# Fitting a nanobody to a Halomonas SPOR domain

The chemical problem at this site is that charged and greasy groups sit side by side. An arginine and a glutamate project from a leucine-rich helix, while a neighbouring strand offers backbone hydrogen bonds among hydrophobic side chains. A binder has to cover the greasy parts without leaving buried polar groups unpartnered.

The target is a SPOR domain-containing protein from Halomonas, possibly just one domain of it, and the binder is a nanobody. All structures and outcomes here come from computer prediction, with no laboratory measurement behind them.

Target sequence: GRPAEGRPIYLQIAALGSAESAQALKARLQAELSHPVRVEAATGMHRVQVGPLAHAGQVDPVRDELRRAGFDQAFIVNGAP

Starting nanobody: QVQLQESGGGLVQAGGSLRLSCAASGSTSGIVVMGWYRQAPGKQRELLASIFSGGRTNYADSVKDRFTISRDNAKNTVYLQINSLKPEDTAVYYCNSLSIGPGLLADFYWGQGTQVTVSS

Modelled complex:
């Protein structure tokens, strides 16, 4: 099968009920990470995600960065445009 | 649920110091970051310092030379040492925490605030 290289990879670390809280987490976490942090809003939830990651090989190093900051339950989401 | 209680505020002369405390209680095992904000009248709330559960700290540029955040895990308490205080530091100081629970559902919790007033 073909790899999903045309679809960006994100790691979701939290979902919050307010945009203000999600933006606050993004701002506090961005200085700790080597990849961008974004807030993805849908259906009344604001999901804090790290990415895009260029390929699957970047997942483990980014998980390690997140774990050192205290976020050890991140999961992969394939990005939507 | 997490409850946060600030203490340590008060009136202090310019150049002085205070140590603010924030005791966390309730479901504290899910806390991943705690920190301090302040809000002066008529201004937006300003993030000052954060301490992550992994131990890393971060500071706003405006205060990094004068403020120090620390944690006592045995007491579930976070501290903000605020030195070389200036009249412009007058504000209500708020402790906050972010907790992550089942399904990665998260929210911030806030204390009620402690007033710091710096006289010239």
């Amino acid at each position: 099968g073909r790899p999903a290289e045309g679809r960006p990879i994100y790691l979701q670390i939290a979902a919050l009920g307010s945009a203000e809280s999600a933006q606050a987490l993004k701002a506090r976490l961005q200085a700790e990470l080597s990849h961008p942090v974004r807030v993805e809003a849908a259906t009344g939830m604001h999901r804090v995600q790290v990415g895009p990651l260029a390929h699957a090989g970047q997942v483990d190093p980014v998980r390690d960065e997140l774990r050192r900051a205290g976020f050890d339950q991140a999961f992969i989401v394939n990005g939507a445009p | 649920q997490v409850q946060l209680q600030e203490s340590g505020g008060g009136l202090v002369q310019a150049g002085g110091s205070l140590r603010l405390s924030c005791a966390a209680s309730g479901s504290t095992s899910g806390i991943v970051v705690m920190g301090w904000y302040r809000q002066a009248p008529g201004k937006q709330r300003e993030l000052l310092a954060s301490i992550f559960s992994g131990g890393r700290t971060n500071y706003a540029d405006s205060v990094k030379d004068r403020f120090t955040i620390s944690r006592d895990n045995a007491k579930n308490t976070v501290y903000l040492q605020i030195n070389s205080l200036k009249p412009e530091d007058t504000a209500v100081y708020y402790c906050n925490s972010l907790s992550i629970g089942p399904g990665l559902l998260a929210d911030f919790y806030w204390g009620q605030g402690t007033q710091v007033t710096v006289s010239s």

Numbering runs sequentially along each chain, without an antibody scheme. Every swap is in the nanobody, and each mutant is compared with the parent sequence, meaning the best design so far.

## The helical face and CDR2

We begin with arginine 56 to isoleucine, leucine 98 to histidine and phenylalanine 108 to tyrosine. Arg56 forms a salt bridge with target Glu32, Leu98 touches target Leu25 and Phe71, and Phe108 lies against target Leu16, Ser21, Ala24 and Leu25. Predicted binding is much weaker, and no reliable complex emerges. Removing a charge pair while adding polarity to a greasy patch could explain it, though the swaps cannot be separated.

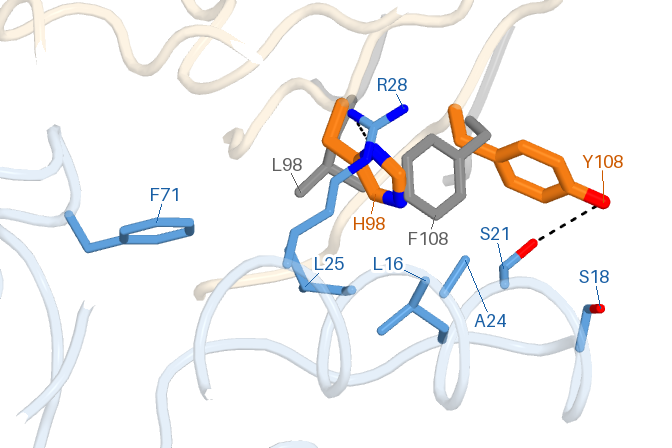
Phenylalanine 108 to tyrosine and leucine 98 to histidine near target Leu16, Leu25 and Phe71, with old side chains gray, new ones orange and target residues blue. In every panel, a dashed line is a polar contact in that particular model; the description keeps to bonds found in a majority of the models.

Next is phenylalanine 52 to leucine, in CDR2, where the ring touches target Arg28, Glu32, Ala69 and Phe71. Predicted binding is greatly improved, and this becomes the parent sequence. Leucine trades target Phe71 for Leu29, and binder Gly54 gains a backbone hydrogen bond with target Ala69, although some contacts elsewhere lapse. The smaller hydrophobe probably lets the loop settle more snugly.

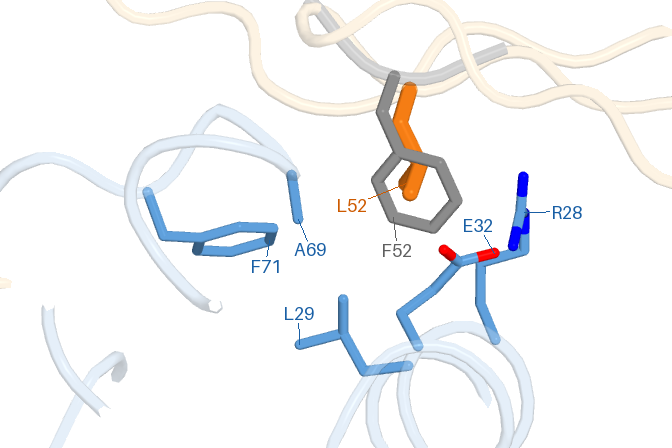
Phenylalanine 52 to leucine among target Arg28, Leu29, Glu32, Ala69 and Phe71.

Now combine valine 33 to threonine with arginine 56 to serine. Val33 only grazes target Leu25 and Arg28, while Arg56 pairs with target Glu32 and makes a backbone hydrogen bond to Arg28. Predicted binding is stronger, so both swaps stay. Thr33 and framework Tyr37 now hydrogen-bond to target Arg28, and Ser56 to target Glu32. Threonine adds a hydroxyl without adding bulk, which plausibly suits the arginine, but neither swap is tested alone.

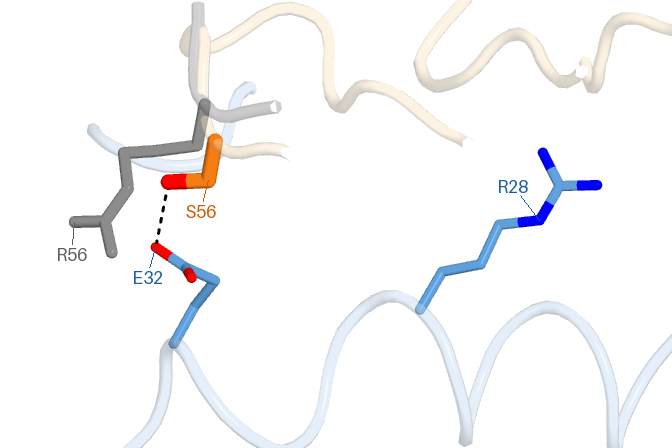
Arginine 56 to serine beside target Arg28 and Glu32.

Another mutant carries leucine 52 to histidine, serine 56 to histidine and isoleucine 100 to tryptophan. The old residues touch target Arg28, Leu29 and Glu32 (Leu52), Glu32 (Ser56) and Phe71 (Ile100). Predicted binding is sharply reduced. With no dependable placement of the nanobody, crowding by the new rings is only a guess.

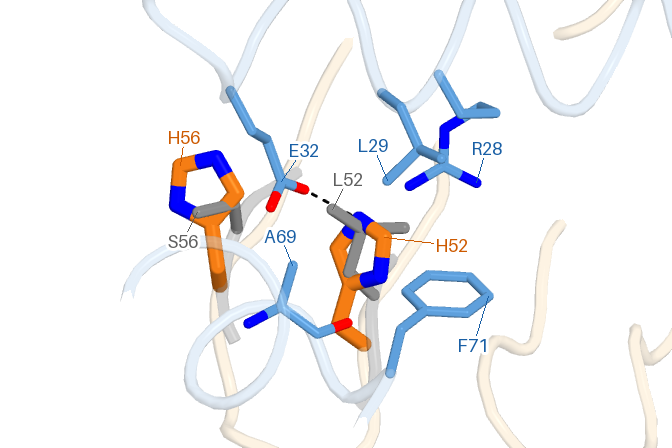
Leucine 52 to histidine and serine 56 to histidine near target Arg28, Leu29 and Glu32.

## CDR3 and the strand edge

Take methionine 34 to valine with isoleucine 100 to leucine. Met34 brushes target Arg28, and Ile100 rests on target Phe71. Predicted binding is essentially unchanged, and the parent sequence stands. Both replacements keep those contacts, as conservative swaps often do, while a little packing by binder Leu52 and Leu104 disappears.

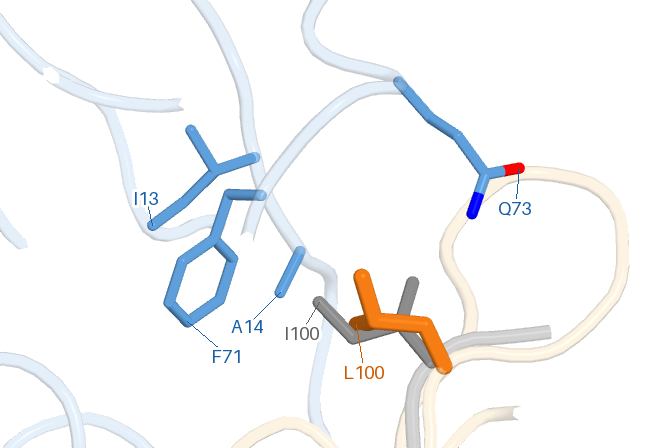
Isoleucine 100 to leucine near target Ala14 and Phe71.

What about valine 32 to isoleucine, glycine 103 to glutamate and leucine 104 to phenylalanine? Val32 meets target Phe71, and Gly103 skims target Phe75. Leu104 nestles among target residues 12–14 and 73–75, pairing its backbone with Ala15. Predicted binding is far weaker, with no trustworthy arrangement of the chains. Every swap adds bulk, which may disturb the fit.

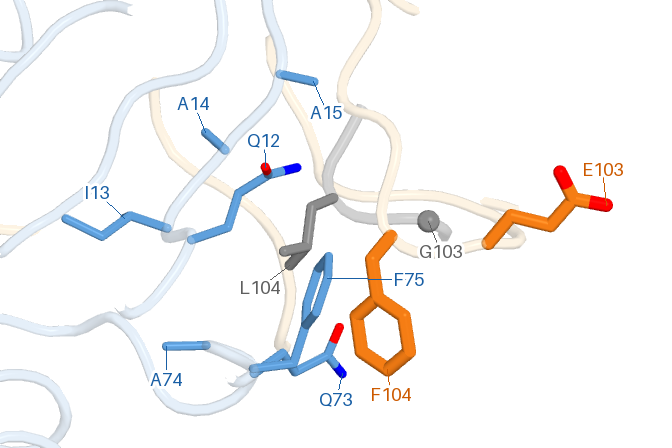
Leucine 104 to phenylalanine and glycine 103 to glutamate near target Ile13, Gln73 and Phe75.

Serine 56 to lysine and asparagine 96 to arginine replace hydrogen-bond partners of target Glu32 and Arg28, respectively. Predicted binding is heavily reduced. The nanobody docks differently, with Lys56 on target Phe75 and Arg96 reaching target Asp72 and the Gly70 backbone. In the original orientation, Arg96 would face the target's own arginine, so repulsion may drive the move.

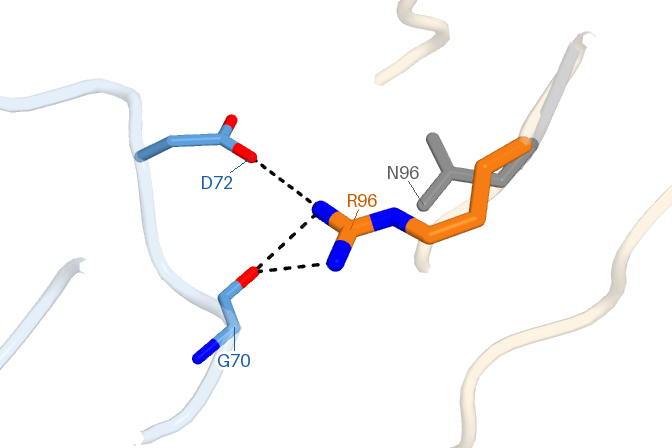
Asparagine 96 to arginine with target Gly70 and Asp72, the two binders overlaid.

Consider isoleucine 100 to proline plus leucine 104 to isoleucine. Ile100 touches target Phe71, while Leu104 sits between target Ile13 and Phe75 and bonds to the Ala15 backbone. The result is much weaker predicted binding and an uncertain pose. Proline restricts the backbone and isoleucine branches close to it, so either could distort CDR3.

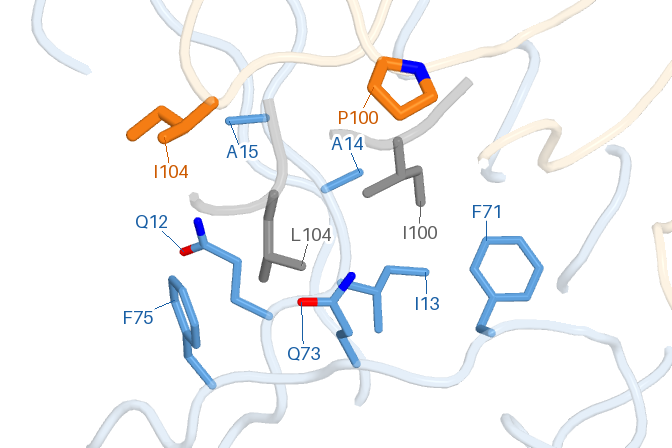
Leucine 104 to isoleucine and isoleucine 100 to proline, overlaid near target Ile13, Phe71 and Phe75.

## Backbone contacts in CDR2 and CDR3

Glycine 54 to arginine alters the residue whose backbone bonds to target Ala69. Predicted binding is greatly reduced. That bond vanishes, although Arg54 touches target Gly70, hydrogen-bonds to the Arg67 backbone and forms a salt bridge with Asp72. The close backbone approach that glycine allows is apparently worth more than the new charge pair.

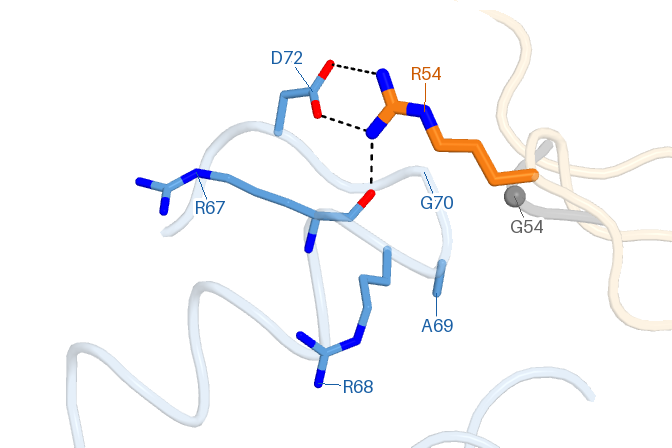
Glycine 54 to arginine beside target Arg67, Ala69, Gly70 and Asp72.

Leucine 105 to lysine changes a side chain that makes only glancing contact with target Ala15 and Met45. Predicted binding is far weaker, and the model finds no convincing complex. Such light contacts do not explain this; perhaps leucine supports the loop's shape.

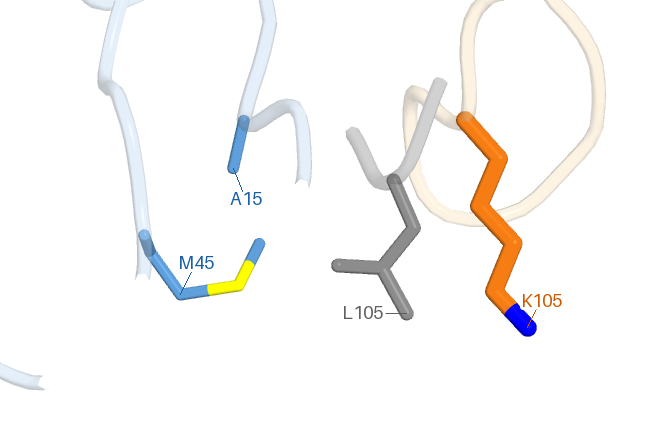
Leucine 105 to lysine near target Ala15 and Met45.

Methionine 34 to valine and isoleucine 100 to leucine return, near target Arg28 and Phe71, joined by alanine 106 to glycine. Ala106 touches target Leu16 and pairs its backbone with target Ala15. Predicted binding is improved, and all three enter the parent sequence. Gly106 keeps the backbone bond but loses the Leu16 contact, while binder Leu100 also reaches target Ala14. Since the other two swaps were neutral together, glycine makes the difference in this background, perhaps by easing the loop against the strand.

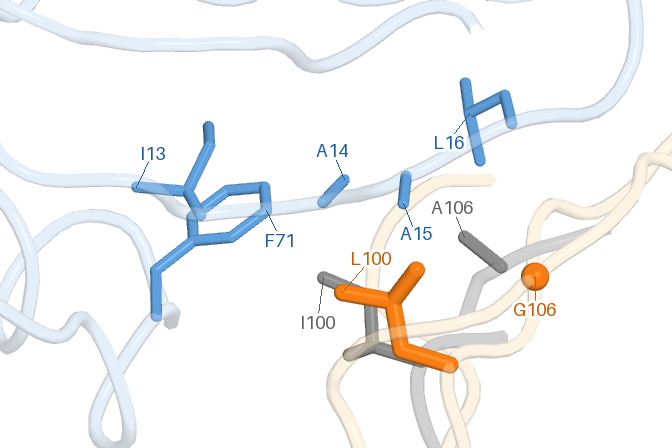
Isoleucine 100 to leucine and alanine 106 to glycine along target Ala14, Ala15, Leu16 and Phe71.

Then come valine 32 to serine, leucine 104 to tryptophan and aspartate 107 to valine. Val32 contacts target Phe71, Leu104 contacts target Ile13, Gln73 and Phe75, and Asp107 grazes target Leu16. Predicted binding is markedly reduced. Trp104 adds a hydrogen bond to the target's Gln73 backbone but loses Ile13, and binder Leu98 and Leu100 also shed contacts. The large ring may sit less deeply, though the other swaps could contribute.

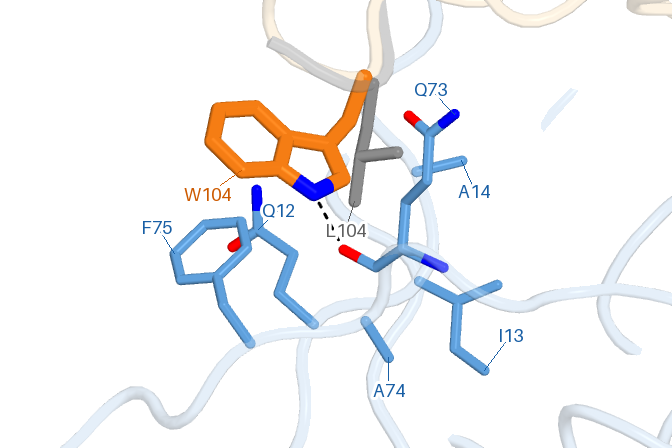
Leucine 104 to tryptophan near target Ile13, Gln73 and Phe75.

## Around target Arg28 and back along the strand

Here the swaps are glycine 35 to tyrosine, leucine 52 to valine and glycine 103 to serine. The glycines lightly touch target Arg28 and Phe75, respectively, and Leu52 lies on target Leu29 and Glu32. Predicted binding comes out much weaker. Tyr35 presses on target Arg28, which loses its contacts with binder Thr33 and Ser50. Val52 shifts to target Ala69, and Ser103 has no consistent partner. The ring may be displacing the arginine's polar partners.

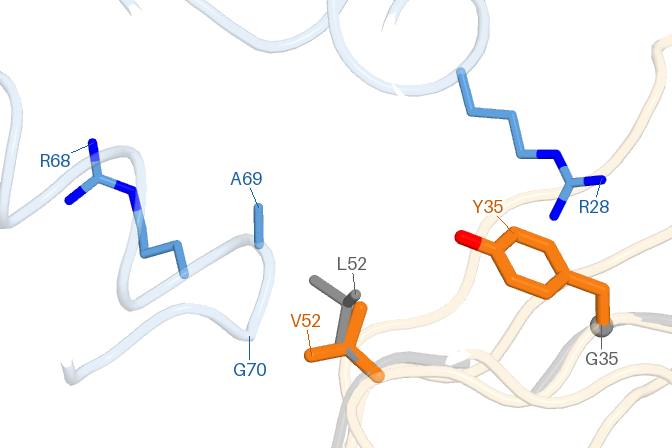
Leucine 52 to valine and glycine 35 to tyrosine near target Arg28 and Ala69, the two binders overlaid.

Glycine 35 to tryptophan and serine 50 to glutamate both border target Arg28, which Gly35 grazes and Ser50 lies against. Predicted binding is strongly reduced. Trp35 meets the arginine, binder Thr33 again loses it, and Glu50 forms no lasting contact despite its complementary charge. This too suggests crowding, although position 35 is never changed alone.

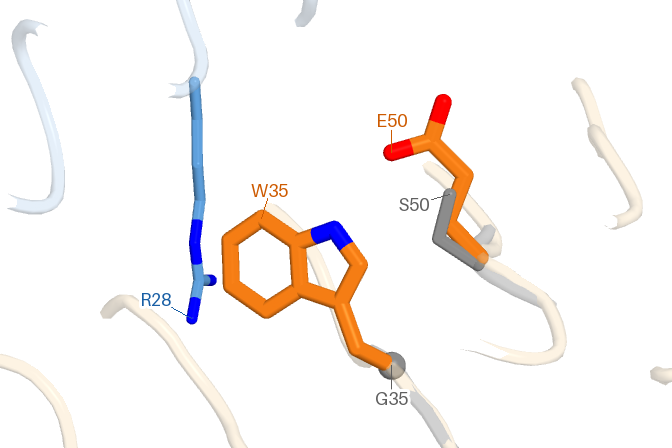
Serine 50 to glutamate and glycine 35 to tryptophan around target Arg28, the two binders overlaid.

Serine 50 to glycine trims a neighbour of target Arg28, and glycine 106 to alanine restores a methyl where the backbone bonds to target Ala15. The pair gives far weaker predicted binding. Gly50 hardly reaches the arginine, while Ala106 retains its bond. This fits the earlier preference for glycine at 106, but lost packing at 50 may matter too.

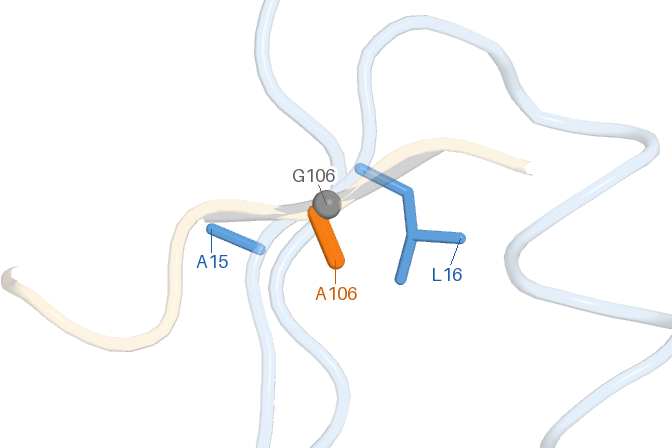
Glycine 106 to alanine beside target Ala15 and Leu16.

Now try valine 34 to isoleucine, leucine 104 to methionine and aspartate 107 to tyrosine. Val34 and Asp107 just brush target Arg28 and Leu16, respectively, while Leu104 lies among target Ile13, Gln73 and Phe75. Predicted binding is reduced by a wide margin. Met104 preserves leucine's contacts, Ile34 remains peripheral and Tyr107 finds no steady partner, so local contacts explain little. Farther away, binder Ser53 loses its bond to the target's Gly70 backbone.

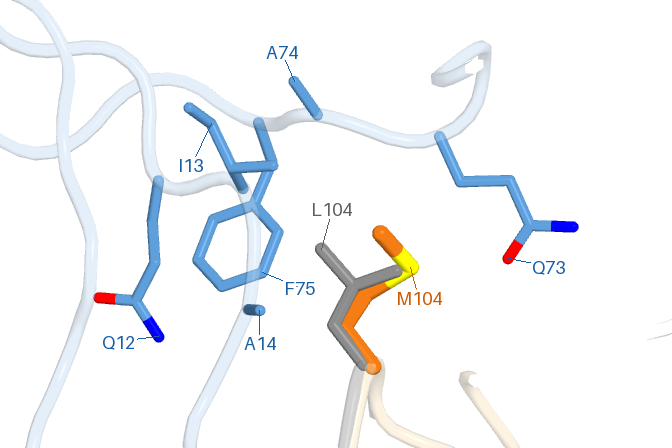
Leucine 104 to methionine among target Ile13, Gln73 and Phe75.

Serine 50 to arginine and glycine 54 to serine alter the contacts with target Arg28 and the target's Ala69 backbone, respectively. Predicted binding is much weaker. Arg50 brings positive charge next to target Arg28, Ser54 loses the backbone bond, and binder Tyr37, Ser53 and Ser56 lose hydrogen bonds too. Repulsion and an altered turn are both plausible causes.

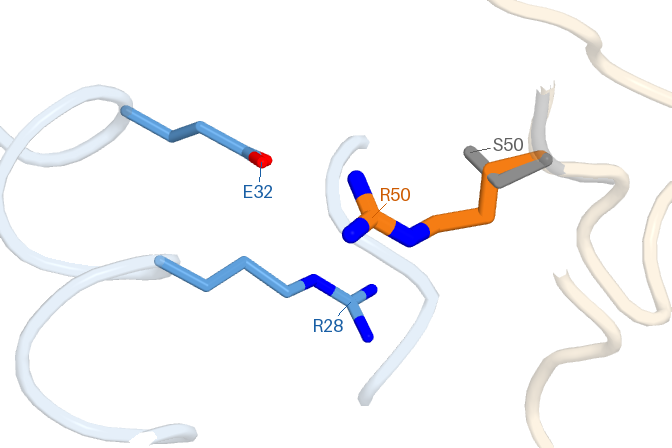
Serine 50 to arginine near target Arg28 and Glu32, the two binders overlaid.

Glycine 106 to phenylalanine comes with phenylalanine 108 to tyrosine. Gly106 pairs with target Ala15, and Phe108 covers target Ser21, Ala24 and Arg28. Predicted binding is severely reduced, leaving no credible docked structure. A ring may not fit where even alanine is disfavored, although Tyr108 could share the blame.

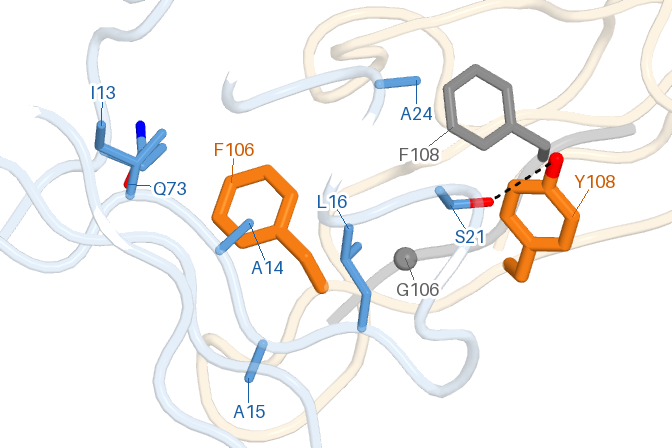
Glycine 106 to phenylalanine and phenylalanine 108 to tyrosine near target Ala15, Leu16, Ser21 and Ala24.

## What this target wants from a binder

The best design carries Thr33, Val34, Leu52, Ser56, Leu100 and Gly106. Its predicted binding is far stronger than the starting nanobody's, and its interface is modelled confidently.

Final nanobody: QVQLQESGGGLVQAGGSLRLSCAASGSTSGIVTVGWYRQAPGKQRELLASILSGGSTNYADSVKDRFTISRDNAKNTVYLQINSLKPEDTAVYYCNSLSLGPGLLGDFYWGQGTQVTVSS

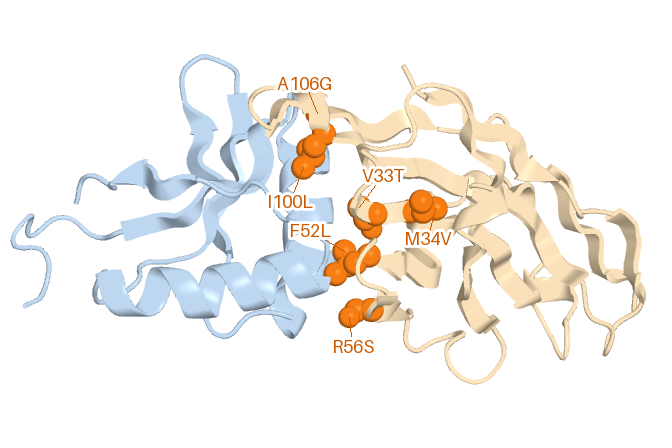
The final complex, with the target pale blue, the binder pale orange and side chains that differ from the start as orange spheres.

The predictions favor neutral polar partners for the target's charges. Binder Thr33, Tyr37 and Asn96 hydrogen-bond to target Arg28, with Ser50 alongside and Asn58 bonding to its backbone, while binder Ser56 serves target Glu32.

On the greasy patches they favor mostly medium-sized hydrophobes. Binder Leu52 covers target Leu29, Leu98 covers target Leu16 and Leu25, Val32 and Leu100 cover target Phe71, and Leu104 fits between target Ile13 and Phe75. Binder Phe108 lies along the helix, and Leu105 is worth keeping despite its light contact.

They also favor close backbone pairing, from binder Ser53 and Gly54 to target Gly70 and Ala69, and from binder Leu104 and Gly106 to target Ala15. Avoid side chains at binder positions 54 and 106, and lysine at 105. On the less certain evidence of combined swaps, also avoid rings at 35 and 104 and positive charge facing target Arg28.